Researcher: The surface this antibody Fv covers is mostly helical, with an adjoining loop, on a DUF3077 domain-containing protein from Gammaproteobacteria.

The target is: MQSVQMSTQAAENRAVWDQYFCAALIAESNLTAPVIGGPNSSHEDRQNLLVERATVLADKMMEHRR

The starting Fv, numbered sequentially along each chain, is: VH: QVQLQESGPGLVKPSETLSLTCTVSGGSIYYGAYYWGWIRQPPGKGLEWIGSILPLGVIRYNPSLKSRVTISVDTSKNQFSLKMNSMTAADTAVYYCARLPLFLLENPLSPLNGPPDYWGQGTLVTVSS VL: QSALTQPPSVSGAPGQRVAISCTGSSANIGAGNDVHWYQQLPRTAPKLLIYGNNKRPSGVPDRFSGSQSGTSASLVITGLQPEDEADYFCQSIDSSSVSVVFGTGTKVTVL

Structure prediction before any mutation:
């Protein structure tokens, strides 16, 4: 059984992306319920939206590095 | 170029569990604003979305299938997988894996998947005794 | 859960215009969610043809155009060519179930 190995550049890119994701998650978590998900959304819906938004921001920050 | 390839058995007995794997090449599954999803098409019929996974923690399922579907990811193998329990003849279909870009709406109240932009070639799964 | 409704088939001669409707509801197209269109040649995976209601990916000819109004959308093929004979599907998001929904599909026949 063979495993997929990441290149050095891929591992570095992953680590940088993780840092951007964590920063984005913290920034987005400071938004209140009325901004994220609205007043009628469930707690799970708001958490999902938070993760989705942080992912998009992290990806955008990676694009700007290049 | 990102490429997706389905793998798994082509024949499943009624009441048993389907297990399919999608291997992604030409790009990392771990990061990026993409859902990774499963879509099926019964022979001669239309497309049905099964579900999608965002590797860092969001999974969305078709409500009509949710009770018997599990989607998972293995980032070390650059793969994601589908398990579907309690298969019947109605589940016979071509199963596609796909990448779905995640787009934010101007309205922060709505999640969006963009349209599937890369598809695997599809694998026929027949449910037969 | 709910499919978007399309006519089962449409046909036209080479050079003609055909239109394919995609009818949804207030929970999907009527909720302001974009409509996307796919072309599927026999025994192949679907290929994105139109996204965001009316935008063409690179490589898609300008004879394909899309529009959306109310709870419905339309794909128009002008200057119909033999290679356009395929199945066409619309797709949107259903906000009530947070789901990807596809249309029932339309076979285009070139006479």
């Amino acid at each position: 059984m063979q495993s997929v190995q990441m290149s050095t550049q891929a591992a570095e890119n992953r680590a940088v992306w993780d840092q951007y994701f964590c920063a984005a998650l913290i920034a987005e978590s400071n938004l209140t319920a009325p901004v994220i998900g609205g007043p009628n959304s469930s707690h799970e819906d708001r958490q999902n939206l938070l993760v989705e938004r942080a992912t998009v921001l992290a990806d955008k920050m990676m694009e700007h590095r290049r | 170029q990102v490429q997706l390839q389905e793998s798994g058995p082509g024949l499943v007995k009624p009441s048993e569990t389907l297990s399919l794997t999608c291997t992604v090449s030409g790009g990392s599954i771990y990061y990026g604003a993409y859902y990774w999803g499963w879509i099926r098409q019964p022979p001669g019929k239309g497309l049905e979305w099964i579900g999608s996974i965002l590797p860092l923690g969001v999974i969305r399922y078709n409500p009509s299938l949710k009770s018997r579907v599990t989607i998972s990811v293995d980032t070390s193998k650059n793969q994601f997988s589908l398990k579907m329990n309690s298969m019947t003849a109605a589940d016979t279909a071509v199963y596609y894996c796909a990448r779905l870009p995640l787009f934010l709406l101007e309205n922060p109240l709505s999640p969006l998947n963009g349209p599937p932009d890369y598809w695997g070639q599809g694998t026929l799964v027949t449910v037969s005794s | 859960q709910s499919a978007l409704t399309q006519p089962p088939s449409v046909s036209g001669a080479p050079g003609q215009r055909v239109a394919i409707s995609c009818t949804g509801s207030s929970a999907n197209i009527g909720a302001g969610n974009d409509v996307h269109w796919y072309q599927q040649l026999p025994r192949t995976a679907p290929k994105l043809l139109i996204y965001g209601n009316n935008k063409r990916p690179s490589g898609v000819p300008d004879r394909f155009s899309g529009s959306q109004s109310g709870t419905s959308a339309s794909l128009v093929i002008t200057g119909l060519q033999p290679e356009d004979e395929a199945d066409y599907f619309c797709q949107s998001i259903d906000s009530s179930s947070v789901s990807v929904v596809f249309g029932t599909g339309t076979k285009v026949t070139v006479l």

Modeller: Every structure and binding verdict here comes from computation, not experiment. Each mutant faces the parent, the best design so far.

Researcher: Which binds more tightly, the parent or VH L100P, L102A and N113P?

Modeller: The parent, by a wide predicted margin. Only VH L102 has steady contacts, against target E52 and V56, and the mutant cannot be placed reliably. Alanine may lose that packing, or the prolines may distort CDR-H3.

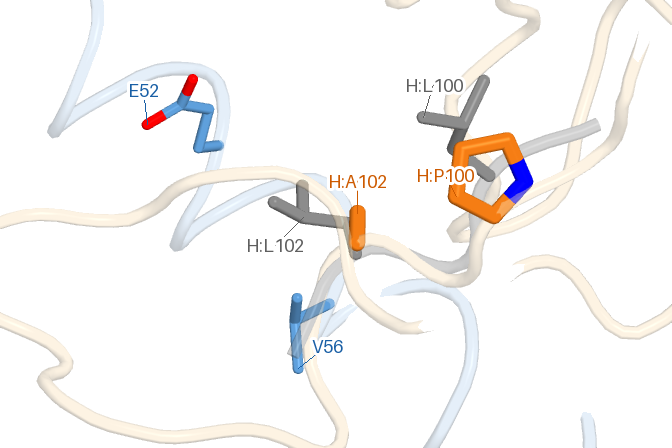
VH L102A and L100P, with old side chains gray, new ones orange, and target E52 and V56 blue. Throughout, dashed lines are the polar contacts of just the one model drawn; the description keeps to bonds found in a majority of the models.

Researcher: How does VH Y31G with L104Y rank?

Modeller: Far below the parent, with no dependable predicted pose. Glycine removes the CDR-H1 ring lying against target N13, R14 and W17, a plausible cost. VH L104 has no steady contact to lose.

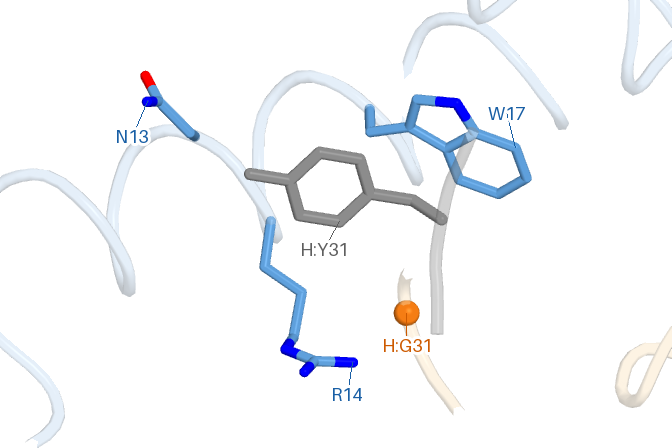
VH Y31G beside target N13, R14 and W17.

Researcher: Which way does binding move with VH Y31G and P108L?

Modeller: Sharply downward in the prediction, again without a settled pose. The same ring goes, along with the CDR-H3 proline against target V35. The shared swap is suspect, but not isolated.

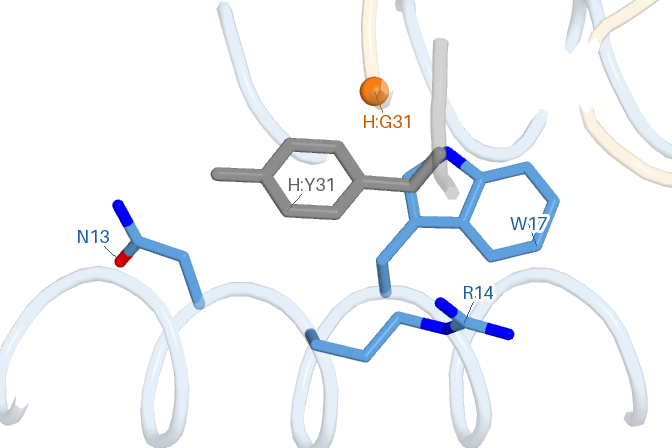
Target N13, R14 and W17 around VH Y31G.

Researcher: Which binds more tightly, the parent or VH L56Q with P111R?

Modeller: The mutant is predicted to, and becomes the parent. In CDR-H2, VH Q56 keeps target W17 and F21 and adds T55. VH R111 still meets target L49, but trades packing on E52 for a salt bridge to D45. Either gain could help.

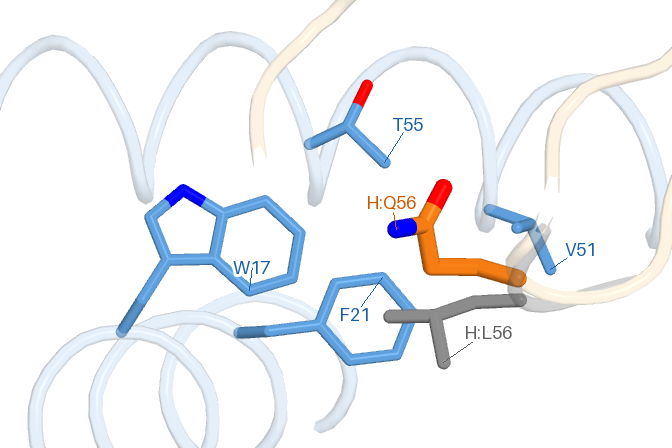
VH L56Q with target W17, F21, V51 and T55.

Researcher: Where does VH L54Y with P108S and L112Y rank?

Modeller: Far below the parent, with no reliable modelled pose. VH L54 sits against target E52 and T55, where tyrosine may be too bulky, though either CDR-H3 swap could also contribute.

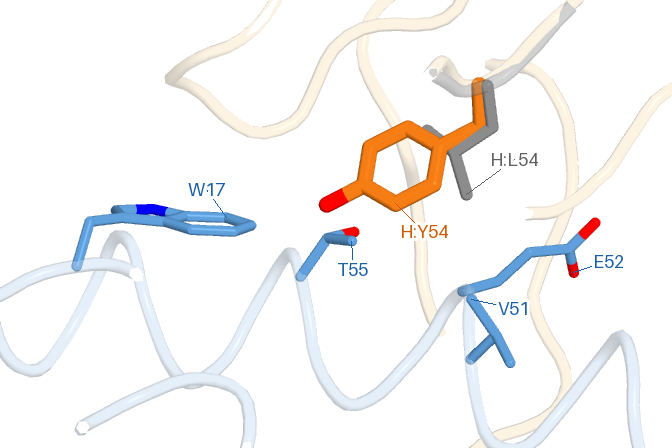
VH L54Y overlaid on the parent's pose, with target W17, V51, E52 and T55.

Researcher: Which way does binding go with VH L54I and Q56G?

Modeller: Steeply downward, the model suggests, and the pose is unresolved. Glycine removes the side chain meeting target W17, F21 and T55, while isoleucine's earlier branch may fit poorly against E52 and T55.

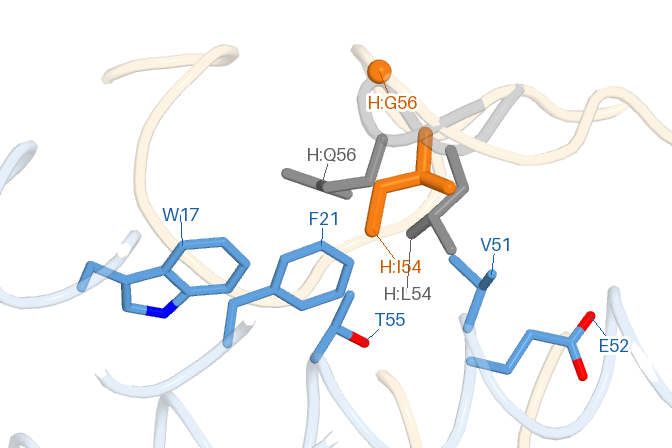
VH Q56G and L54I overlaid on the parent's pose, with target W17, F21, E52 and T55.

Researcher: Which holds tighter, the parent or VH P101K, L104W and P116I?

Modeller: The mutant, by prediction, so all three carry forward. VH L104 by now rests on target R53, V56 and L57, and tryptophan may cover them more fully. The other two positions lack steady contacts but could reshape the loop. Meanwhile VH P108 gains target T32, and VH Y30 loses its hydrogen bond to target D18.

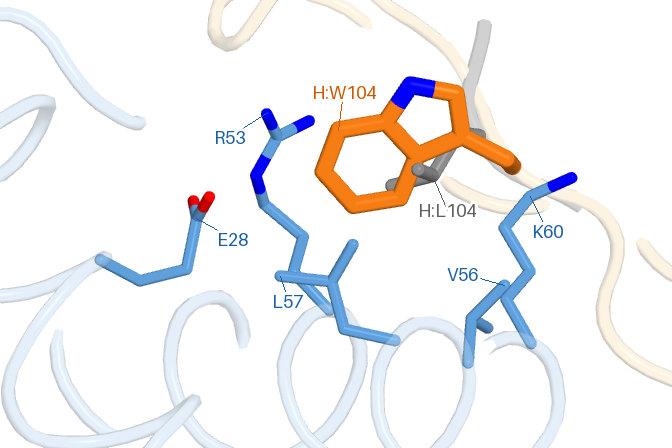
VH L104W with target E28, R53, V56, L57 and K60.

Researcher: How does VH Y30Q with Y34K rank?

Modeller: Level in the predictions, so the parent stays. VH Q30 keeps the packing on target R14 and adds a hydrogen bond, while VH K34 loses a faint contact with target D59. Neither ring seems essential.

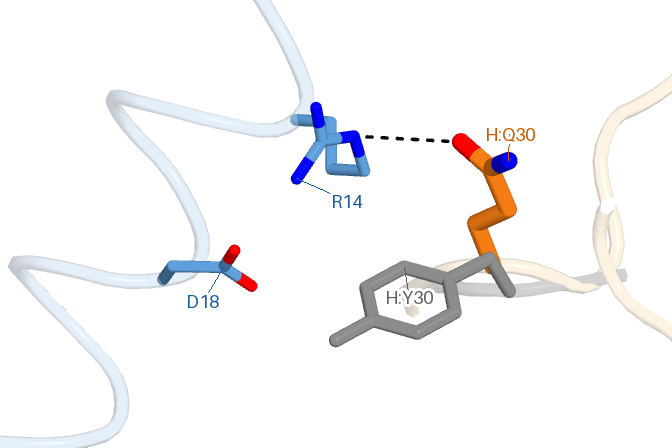
VH Y30Q beside target R14 and D18.

Researcher: Where does binding move with VH L54V and W104Y?

Modeller: Downward, as modelled. VH V54 loses target E52 and only grazes T55, and VH Y104 loses target R53. Smaller side chains probably loosen the fit, despite a new salt bridge from VH K101 to target D59.

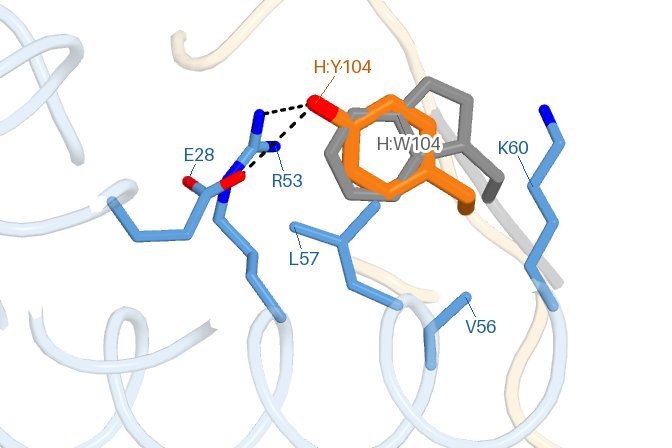
VH W104Y with target R53, V56 and L57.

Researcher: Which binds more tightly, the parent or VH F103Y with L112N?

Modeller: The predictions favor the mutant, which becomes the parent. Either ring at VH 103 just brushes target V56. VH N112 gives up leucine's packing on target E52 and R53, only skimming E52. These contacts don't explain the gain.

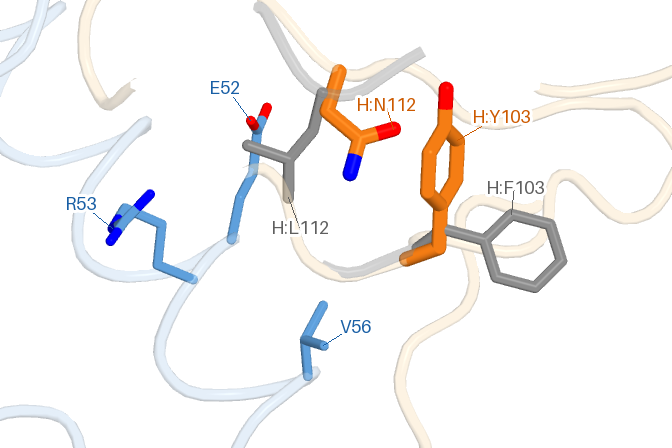
VH L112N and F103Y with target E52, R53 and V56.

Researcher: Where does VH Q56P with Y103F rank?

Modeller: Far below the parent in predicted binding. The pose changes: VH P56 leaves target W17, F21 and T55 and grazes R53, while VH F103 brushes target N48. Proline's constrained backbone may disrupt CDR-H2.

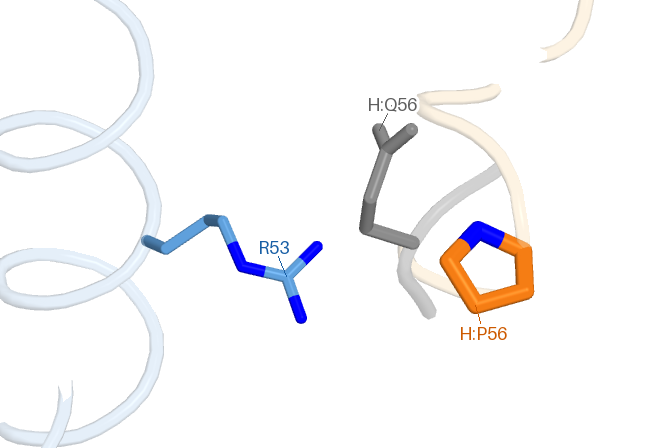
VH Q56P near target R53, with the parent overlaid on the mutant's pose.

Researcher: Which direction does binding take with VH G32L and V58K?

Modeller: Sharply downward, with no trustworthy computed pose. VH G32 lies close to target W17, T55 and D59, perhaps leaving little room for leucine. Lysine puts a long, charged chain where VH V58 fits against target N48 and V51.

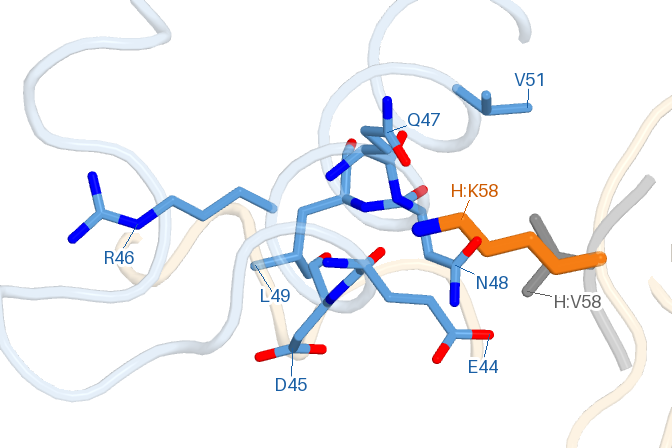
VH V58K overlaid on the parent's pose, with target D45, N48, L49 and V51.

Researcher: Which holds tighter, the parent or VH Y35R with L102W?

Modeller: The parent is predicted to, by far. VH R35 replaces a hydrogen bond to target E52 with a salt bridge, and VH W102 extends its packing from target E52 to R53 and V56. The richer contacts don't explain the loss; crowding around E52 is one possibility.

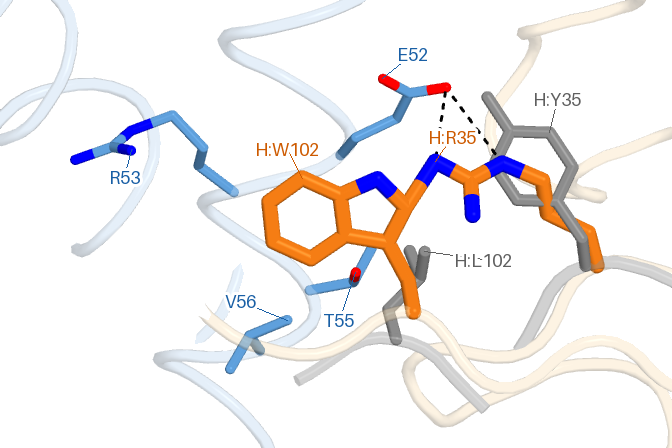
VH L102W and Y35R with target E52, R53, T55 and V56.

Researcher: How does VH G32K with L109F rank?

Modeller: Far below the parent, as computed. In a different pose, VH K32 pairs with target D45, and VH F109 loses leucine's light touch on target V35, G37 and G38. Again, VH 32 may lack room for a large side chain in the parent's pose.

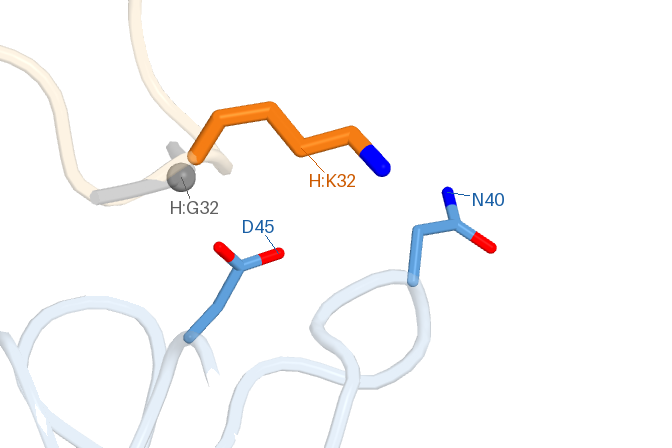
VH G32K near target N40 and D45, with the parent overlaid on the mutant's pose.

Researcher: Which way does binding move with VH A33L, VH Y34V and VL V98A?

Modeller: Downward in the model. VH L33 keeps target V56 and the backbone hydrogen bond to D59, but loses T55. The other swaps shed faint contacts with target D59 and D45, respectively. Leucine may nudge CDR-H1, since VH Y31 also loses target R14.

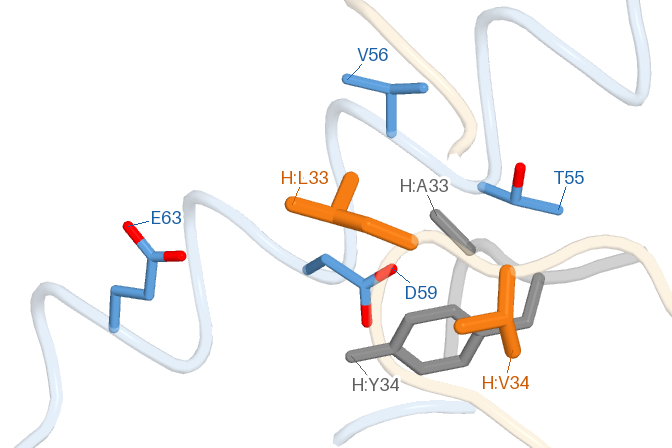
VH A33L and Y34V with target T55, V56, D59 and E63.

Researcher: Which binds more tightly, the parent or VH Y31G with Y103F?

Modeller: The parent is expected to. VH G31 exchanges packing on target N13, R14 and W17 for a backbone hydrogen bond to W17, while VH F103 still grazes target V56. VH Y30 picks up target W17 and D18, possibly cushioning the ring's loss.

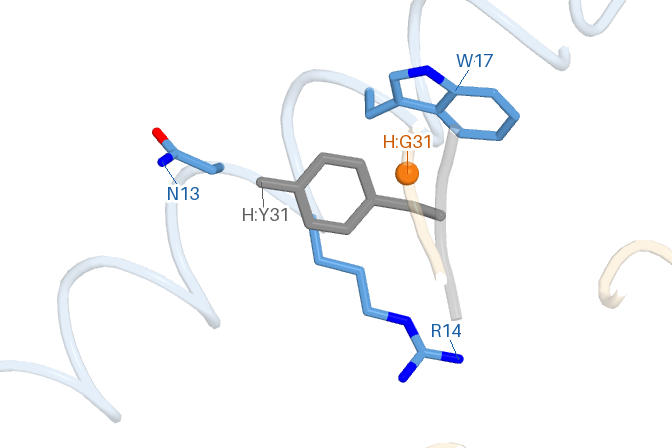
VH Y31G alongside target N13, R14 and W17.

Researcher: Which design is best overall?

Modeller: The one carrying VH L56Q, P101K, F103Y, L104W, P111R, L112N and P116I. It has a confidently modelled interface and is predicted to bind far better than the start.

Its sequence is: VH: QVQLQESGPGLVKPSETLSLTCTVSGGSIYYGAYYWGWIRQPPGKGLEWIGSILPQGVIRYNPSLKSRVTISVDTSKNQFSLKMNSMTAADTAVYYCARLKLYWLENPLSRNNGPIDYWGQGTLVTVSS VL: QSALTQPPSVSGAPGQRVAISCTGSSANIGAGNDVHWYQQLPRTAPKLLIYGNNKRPSGVPDRFSGSQSGTSASLVITGLQPEDEADYFCQSIDSSSVSVVFGTGTKVTVL

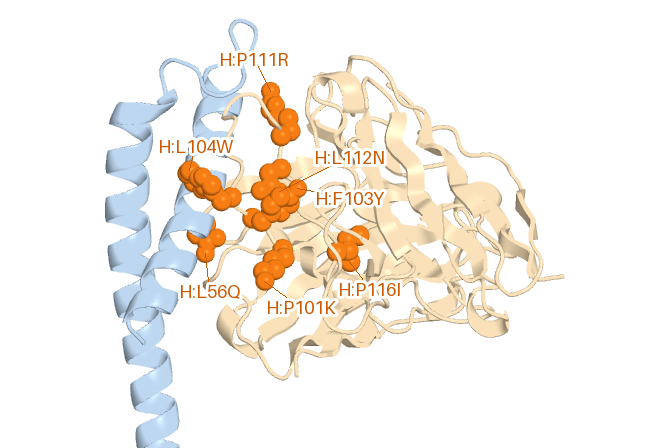
The whole complex, with the target pale blue, the binder pale orange and side chains changed from the start as orange spheres.

Researcher: What does this target want from a binder?

Modeller: The predictions favor polar partners for its acidic residues: VH Y35 and R60 at target E52, VH R60 and R111 at target D45, and the backbone of VH A33 at target D59. Around these they favor an aromatic VH 31 and glutamine at VH 56 against target W17, leucine at VH 54 and 102, valine at VH 58, tryptophan at VH 104 across target R53, V56, L57 and K60, and VH P108 against the target's loop.

They disfavor mutants with bulk at VH 32, 33 or 102, glycine at VH 31, glycine or proline at VH 56, or positive charge at VH 35 or 58. Because the swaps come in groups, each preference at a single position remains an inference.